# Mutating a nanobody against lipoprotein LpqE

The nanobody covers a patch of β-strands and adjoining loops on LpqE, a lipoprotein from Cutibacterium. This surface presents alanine, proline and isoleucine side chains among small polar residues and a few charges.

Target sequence: MIDRRRMTAVFAAIGVFALAACGSDPKVLTSYTPAAGVSGSSDTVKVQNLVLINGDGLARVSAAVVSRSDDTVVGITGQPLKPDNSLSGQSFAVKTVDVKLPAQTSVDLTQSNLQAPVEGLSDGLLAKVTITFAHSAPIILNAPVVPSTHPDFEKHAPSASAQS

Starting nanobody: EVQLVESGGGLVKPGGSLRLSCAASGFTISNAVMAWFRQAPGKEREFVSAILENGETHYADSVKGRFTISRDNAKNSLYLQMNSLRAEDTAVYYCAADTDIVNVTIFDYWGQGTLVTVSS

Structure prediction before any mutation:
């Protein structure tokens, strides 16, 4: 098999100005958009709109998760990526993750205050994030890093006093 | 061509041990997410264990503490050490690989399976 479903299923962002052939090119190849996270799935779990909100040496996880069956998020780890998507810096781990996923129910991880101390995380770049479950295979995503000062995310900025 | 070939299944008494092997060819297993799944008769396939390209291991709660996943990069082989086996562990065990780990975790390659029967 030459072409994998994973590679063909992933398509880069579509620009906002693609309405006219004679118009200017939309920003189809932006490496990052603040309104959209990355999404991925396994056979039983979907993770939607994953971003890392970066501020003050901390990263906070924002995502929605749906599991087909009852499950639990039991771990979140990550590692910053360089612009060429090679691994960078030290890996990081959210301390103590225990988020219940009732079957077929959208769970907002943003509300669970899942955060970790980080080094080398750069706004506008990516981080390799691994999410692990009690009953499902891990999900690995290259998540966008967004600044905690961005208006869409400032209500969810990481805080040393808001440990999960 | 990617191939995964399981071996080491068999009949074992409760409390016993087995070691499953999966010989991989057509890719380098240290660049992939490798996993074991199992399917009991009449049930949906379920996750058992995974080892990530960086060596991190993950286990379903039902096998944690009893099963150990490992790999031998020189032999390009994946293993599952199964201890303290129970009747509920009876299933066909499948080796699976995700060789393209960018933005989606999907196991595109599967072995044919090896049967493990735990019976008194």
């Amino acid at each position: 098999m030459i072409d994998r479903r994973r590679m063909t299923a992933v398509f880069a962002a579509i620009g906002v100005f693609a309405l006219a052939a004679c118009g200017s090119d939309p920003k189809v190849l932006t490496s990052y958009t603040p309104a959209a996270g990355v999404s991925g799935s396994s056979d039983t779990v979907k993770v939607q709109n994953l971003v890392l909100i970066n501020g003050d040496g901390l990263a906070r996880v924002s995502a929605a998760v749906v599991s087909r069956s009852d499950d639990t998020v039991v771990g979140i780890t990550g590692q910053p990526l360089k612009p060429d998507n090679s691994l960078s810096g030290q890996s990081f781990a959210v301390k103590t993750v225990d988020v219940k996923l009732p079957a077929q129910t959208s769970v907002d991880l943003t509300q669970s205050n899942l955060q970790a101390p980080v080094e080398g995380l750069s706004d506008g770049l990516l981080a390799k994030v691994t999410i692990t479950f009690a009953h499902s295979a891990p999900i690995i995503l290259n998540a966008p890093v967004v600044p905690s000062t961005h208006p869409d995310f400032e209500k969810h900025a990481p805080s040393a006093s808001a440990q999960s | 061509e990617v191939q995964l070939v399981e071996s080491g299944g068999g009949l074992v008494k409760p409390g016993g041990s087995l070691r499953l092997s999966c010989a991989a060819s057509g890719f380098t297993i240290s660049n992939a997410v490798m996993a074991w799944f199992r399917q009991a008769p009449g049930k949906e396939r379920e996750f058992v264990s995974a080892i990530l390209e960086n060596g991190e291991t993950h286990y379903a709660d039902s096998v944690k503490g009893r099963f150990t996943i490992s790999r031998d990069n020189a032999k390009n082989s994946l293993y599952l050490q199964m201890n303290s086996l129970r009747a509920e562990d009876t299933a066909v065990y499948y080796c699976a690989a995700d060789t393209d780990i960018v933005n989606v975790t999907i196991f595109d390659y599967w072995g044919q399976g090896t049967l493990v029967t735990v019976s008194s």

Numbering runs sequentially along each chain, without an antibody scheme. Every structure here is computed rather than measured, as is every gain, loss or lack of change.

At the start, nanobody framework residue F47 lies across the target's H135–P138 loop. From CDR2, A50 rests on target P138, H58 on T132 and P138, and L52 on I140. Nanobody D61 makes a main-chain hydrogen bond with target A134, while E44, R45 and E53 form salt bridges with target R68, D43 and K128, respectively. All mutations are in the nanobody, and each mutant is built from and compared with the current lead, initially this starting design.

## N103Y

N103, in CDR3, has no consistent contact with the target. Replacing it with tyrosine leaves predicted binding about the same, and the starting design stays. The ring packs on target N142, the nanobody shifts, and its V104 comes against target G40, but these new contacts bring no net gain.

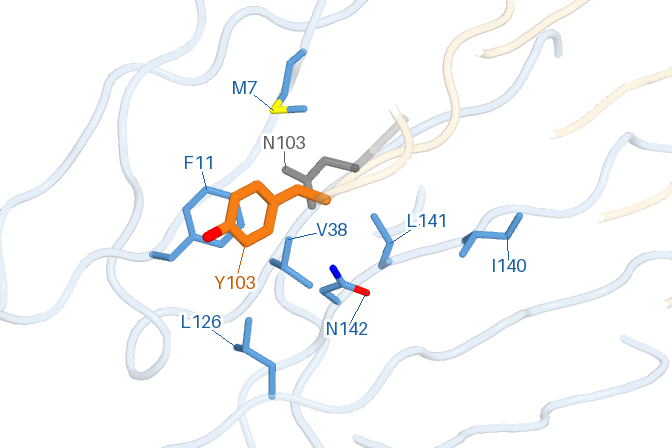
N103Y, with the old side chain in gray, the new one in orange, and target residues including I140, L141 and N142 in blue. Only one of the repeated predictions is pictured each time, with dashes for its possible hydrogen bonds; the text counts only contacts that most of the models share.

## I106K

I106, also in CDR3, only grazes target S41. The lysine mutant is a far better predicted binder and becomes the current lead. K106 makes the same glancing contact, so its own contacts do not explain the gain. Possibly a flexible, charged side chain suits this polar edge better than a hydrophobic one and lets the loop settle.

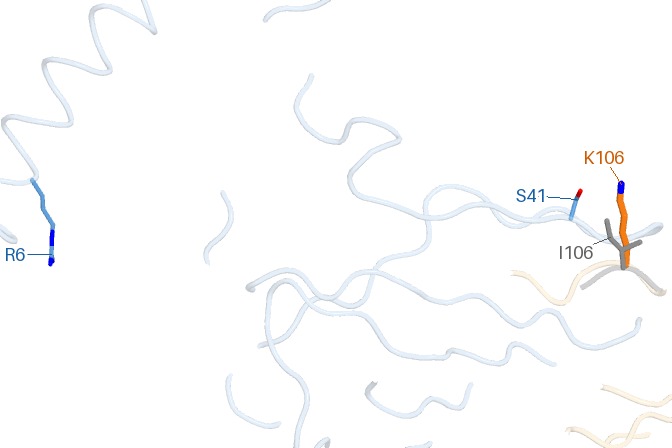
I106K with target R6 and S41.

## N103Y again

In the current lead, N103 packs against target L141. This time tyrosine is predicted to impair binding severely, and it is dropped. Y103 still lies on L141, so the cause is not a lost partner. The loop may now have less room for a large ring; in any case, a neutral result in one background need not transfer to another.

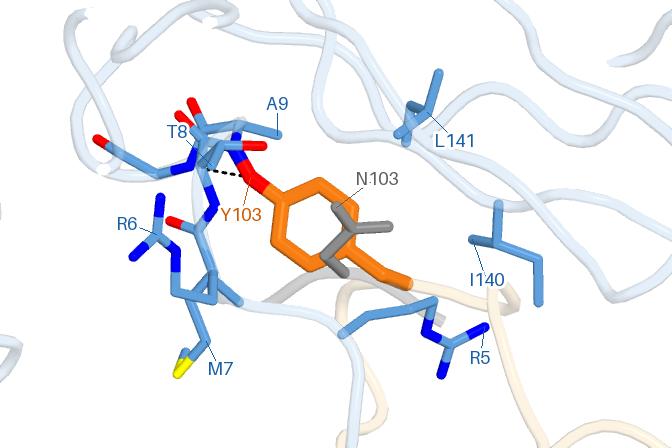
N103Y, with the earlier nanobody laid onto the new pose, near target I140, L141 and R5–V10.

## V102E

V102 in CDR3 brushes target N142. Glutamate makes no appreciable difference to predicted binding and is not kept. It lightly touches target I140, L141 and N142, which suggests a peripheral position where the charge can stay in water.

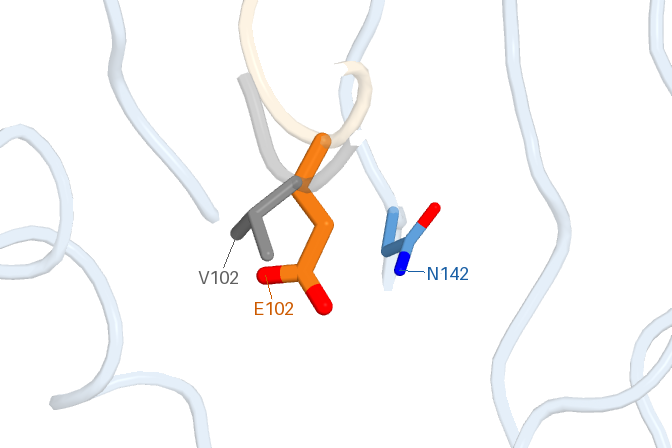
V102E beside target N142.

## T105L

T105 in CDR3 sits against target G40 and S41 and hydrogen-bonds to the S41 backbone. Leucine is expected to hurt badly, so threonine stays. The pose shifts, with L105 packing on target P138 and I140 and making a main-chain hydrogen bond to I140. Larger and lacking a hydroxyl, leucine probably cannot use the threonine's site, and its new contacts apparently do not compensate.

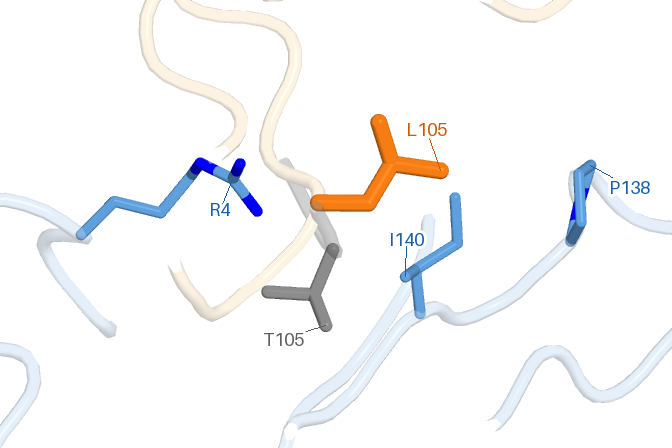
T105L, with the earlier nanobody laid onto the new pose, alongside target R4, P138 and I140.

## T105N

Asparagine offers a polar alternative to the same threonine on target G40 and S41. This mutant is a poorer predicted binder and is set aside. N105 packs on target I139 and I140 instead, with a hydrogen bond to the I140 backbone. Polarity alone seems insufficient to hold the original site.

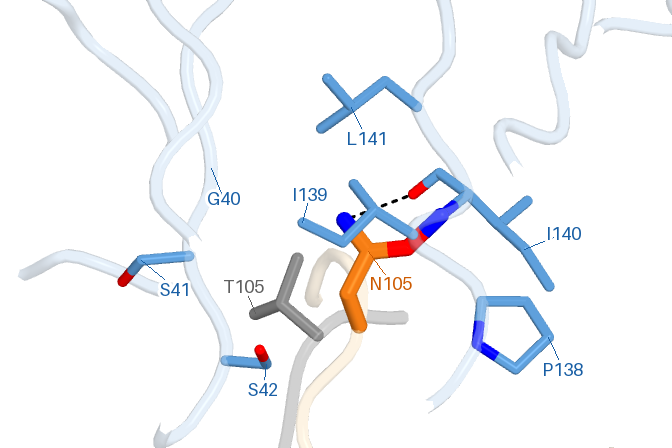
T105N with target G40–S42 and P138–L141.

## T105Y

Tyrosine retains a hydroxyl at the position facing target G40 and S41, but carries it on a long aromatic side chain. Predicted binding is greatly impaired, and the current lead is unchanged. The mutant cannot be placed reliably on the target, so there are no new contacts to interpret. Together, the three replacements suggest that this site needs threonine's compact shape, perhaps with its hydroxyl close to the main chain.

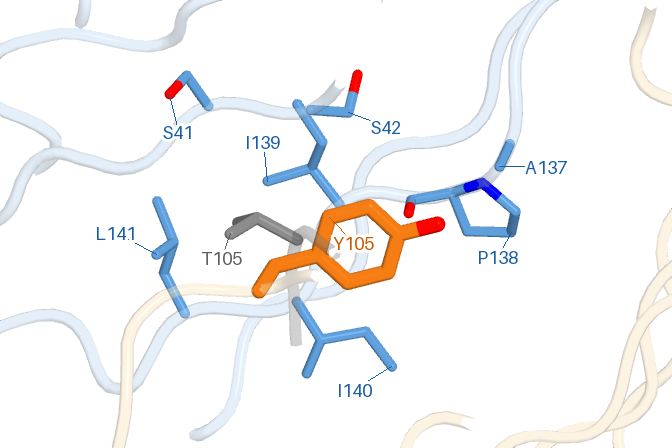
T105Y laid onto the earlier design's pose, with target S41, S42 and A137–L141.

## D98N

D98, near the start of CDR3, makes no persistent target contact. Changing it to asparagine is predicted to improve binding, and I106K/D98N becomes the current lead. N98 does not engage the target either, so the effect appears indirect. Removing a negative charge while keeping nearly the same shape might favor the bound loop conformation or improve the overall electrostatics.

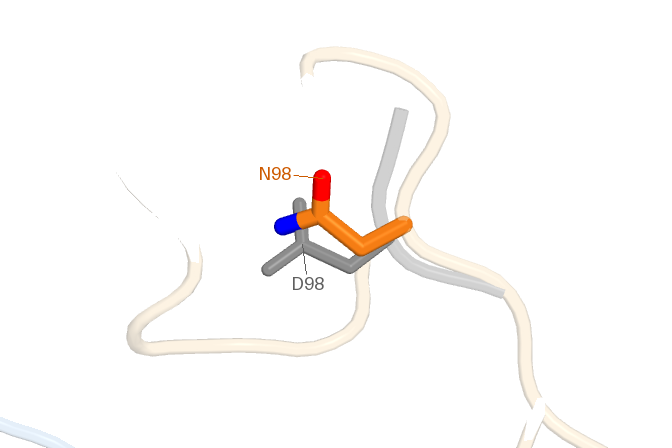
D98N, with no target residue close enough to be drawn.

## V102E again

V102 now skims target I140, L141 and N142. Glutamate is once more expected to be neutral, and valine is retained. E102 keeps the same faint contacts, again consistent with a position that contributes little to the interface.

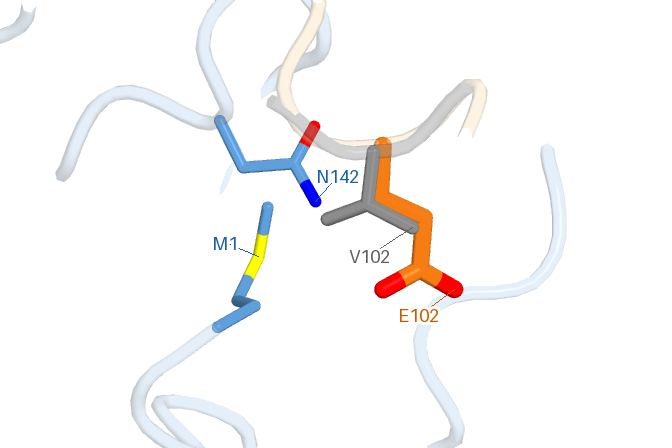
V102E with target M1 and N142.

## L52K

L52 in CDR2 packs against target I140. With lysine there, the nanobody is a much poorer predicted binder, and the mutation is discarded. No dependable pose emerges for it. A likely explanation is that leucine covers a nonpolar side chain, whereas lysine fits less closely and brings a charge that is costly to bury.

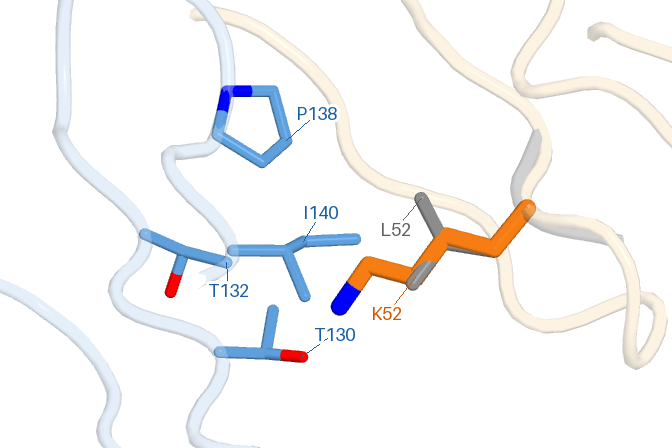
L52K laid onto the earlier design's pose, with target T130, T132, P138 and I140.

## I101V

I101 in CDR3 has marginal contact with target K128 and I140. Shortening it to valine has essentially no predicted effect, and the current lead stands. V101 no longer reaches the target consistently, so those contacts were probably worth little.

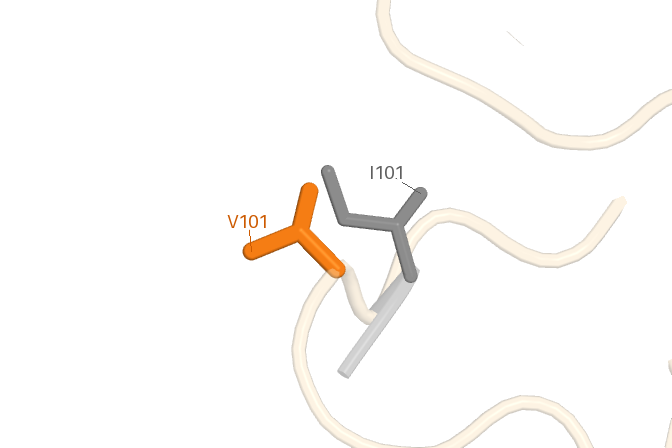
I101V, with no target residue near enough to show.

## E56L

E56 in CDR2 just reaches target T77. Leucine is expected to hurt substantially and is not carried forward. L56 has no stable target contact, but losing so slight a touch hardly explains so large a drop. Glutamate may matter through solvation, longer-range electrostatics or the shape of the CDR2 turn.

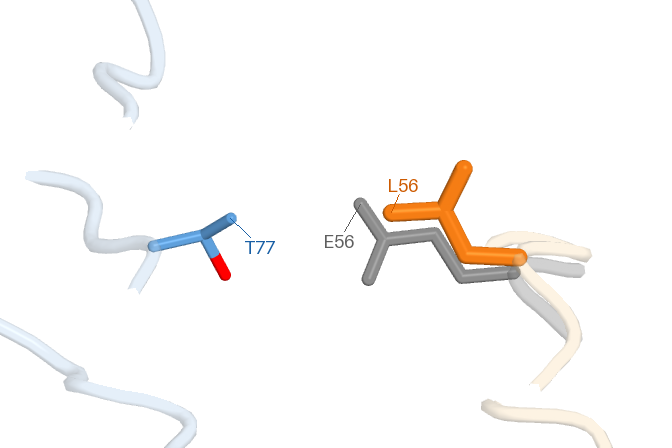
E56L beside target T77.

## V104S

V104 in CDR3 packs on target I140, and their backbones share a hydrogen bond. Serine is predicted to impair binding sharply, so valine remains. S104 only grazes I140 and the hydrogen bond is lost, although nanobody T105 gains packing on target I139. Valine is nonpolar and favors an extended backbone, so it plausibly supports both the packing and the main-chain pairing.

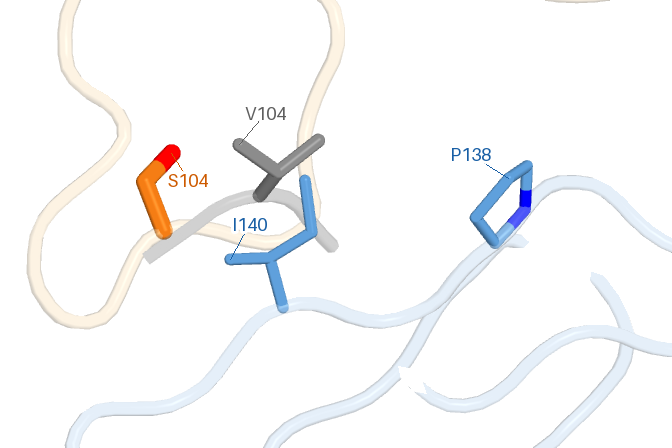
V104S with target P138 and I140.

## Y59W

Y59 in CDR2 lightly touches target F133 and A134. Tryptophan is expected neither to help nor to hurt, and it is not adopted. W59 retains only a slight contact with F133, suggesting that the larger ring finds no extra surface to cover.

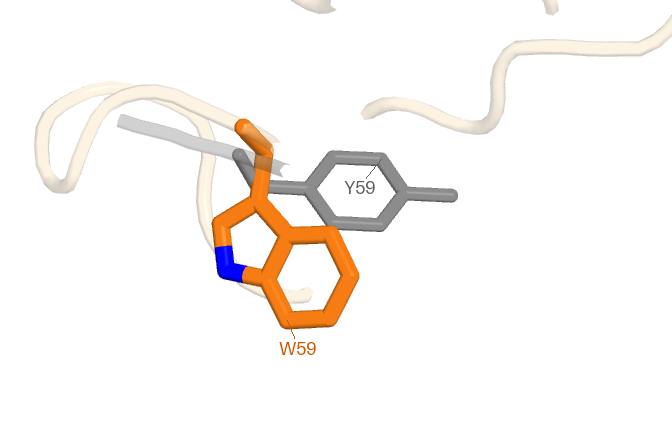
Y59W, with no target residue within drawing distance.

## Y59L

Leucine removes the aromatic ring from the same position at the fringe of target F133 and A134. Predicted binding is about level, and tyrosine stays. L59 makes no steady contact with the target, so this side chain seems to matter little at the interface.

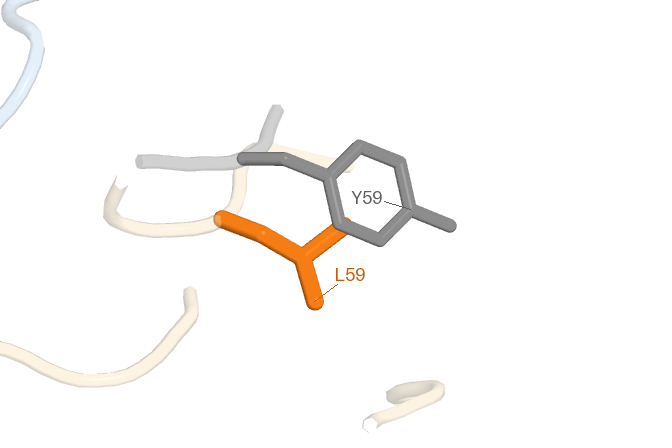
Y59L, with no target residue close enough to appear.

## What the predictions favor on LpqE

The best design overall is D98N/I106K, a far better predicted binder than the starting nanobody, with a confidently modelled interface.

Final nanobody: EVQLVESGGGLVKPGGSLRLSCAASGFTISNAVMAWFRQAPGKEREFVSAILENGETHYADSVKGRFTISRDNAKNSLYLQMNSLRAEDTAVYYCAANTDIVNVTKFDYWGQGTLVTVSS

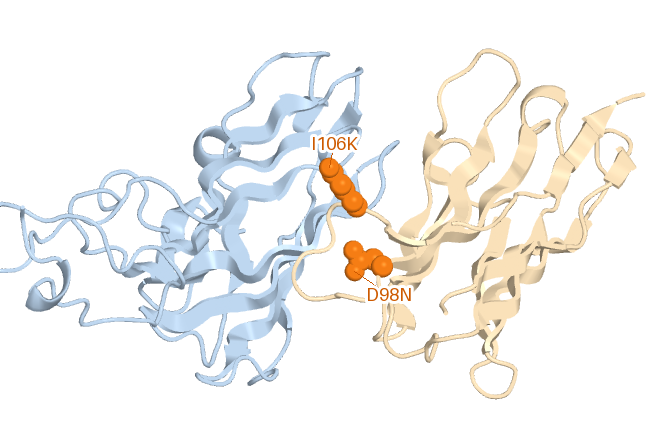
The final complex, with LpqE in pale blue, the nanobody in pale orange, and the D98N and I106K side chains as orange spheres.

The predictions favor nonpolar and aromatic cover over target A137, P138 and I140. In the final model, nanobody F37, F47, A50, L52, H58 and V104 provide it. Around them, nanobody E44 and E53 pair with target R68 and K128, and D61 bonds to the backbone of target A134. Of these nanobody positions, only 52 and 104 are tested by mutation, and both favor their original aliphatic side chain against I140.

In CDR3, the predictions also favor a compact threonine at 105 against target G40 and S41. They prefer lysine to isoleucine at 106, which packs on target S42 in the final model, and asparagine to aspartate at 98, away from direct contact.

The changes to avoid in the nanobody are lysine at 52, serine at 104, larger side chains at 105, leucine at 56 and, once K106 is present, tyrosine at 103. Positions 59, 101 and 102 tolerate the replacements tried without benefit. Sparse contact alone does not mark a position as free to change, however, since 56, 98 and 106 all affect predicted binding with little or no direct contact when mutated.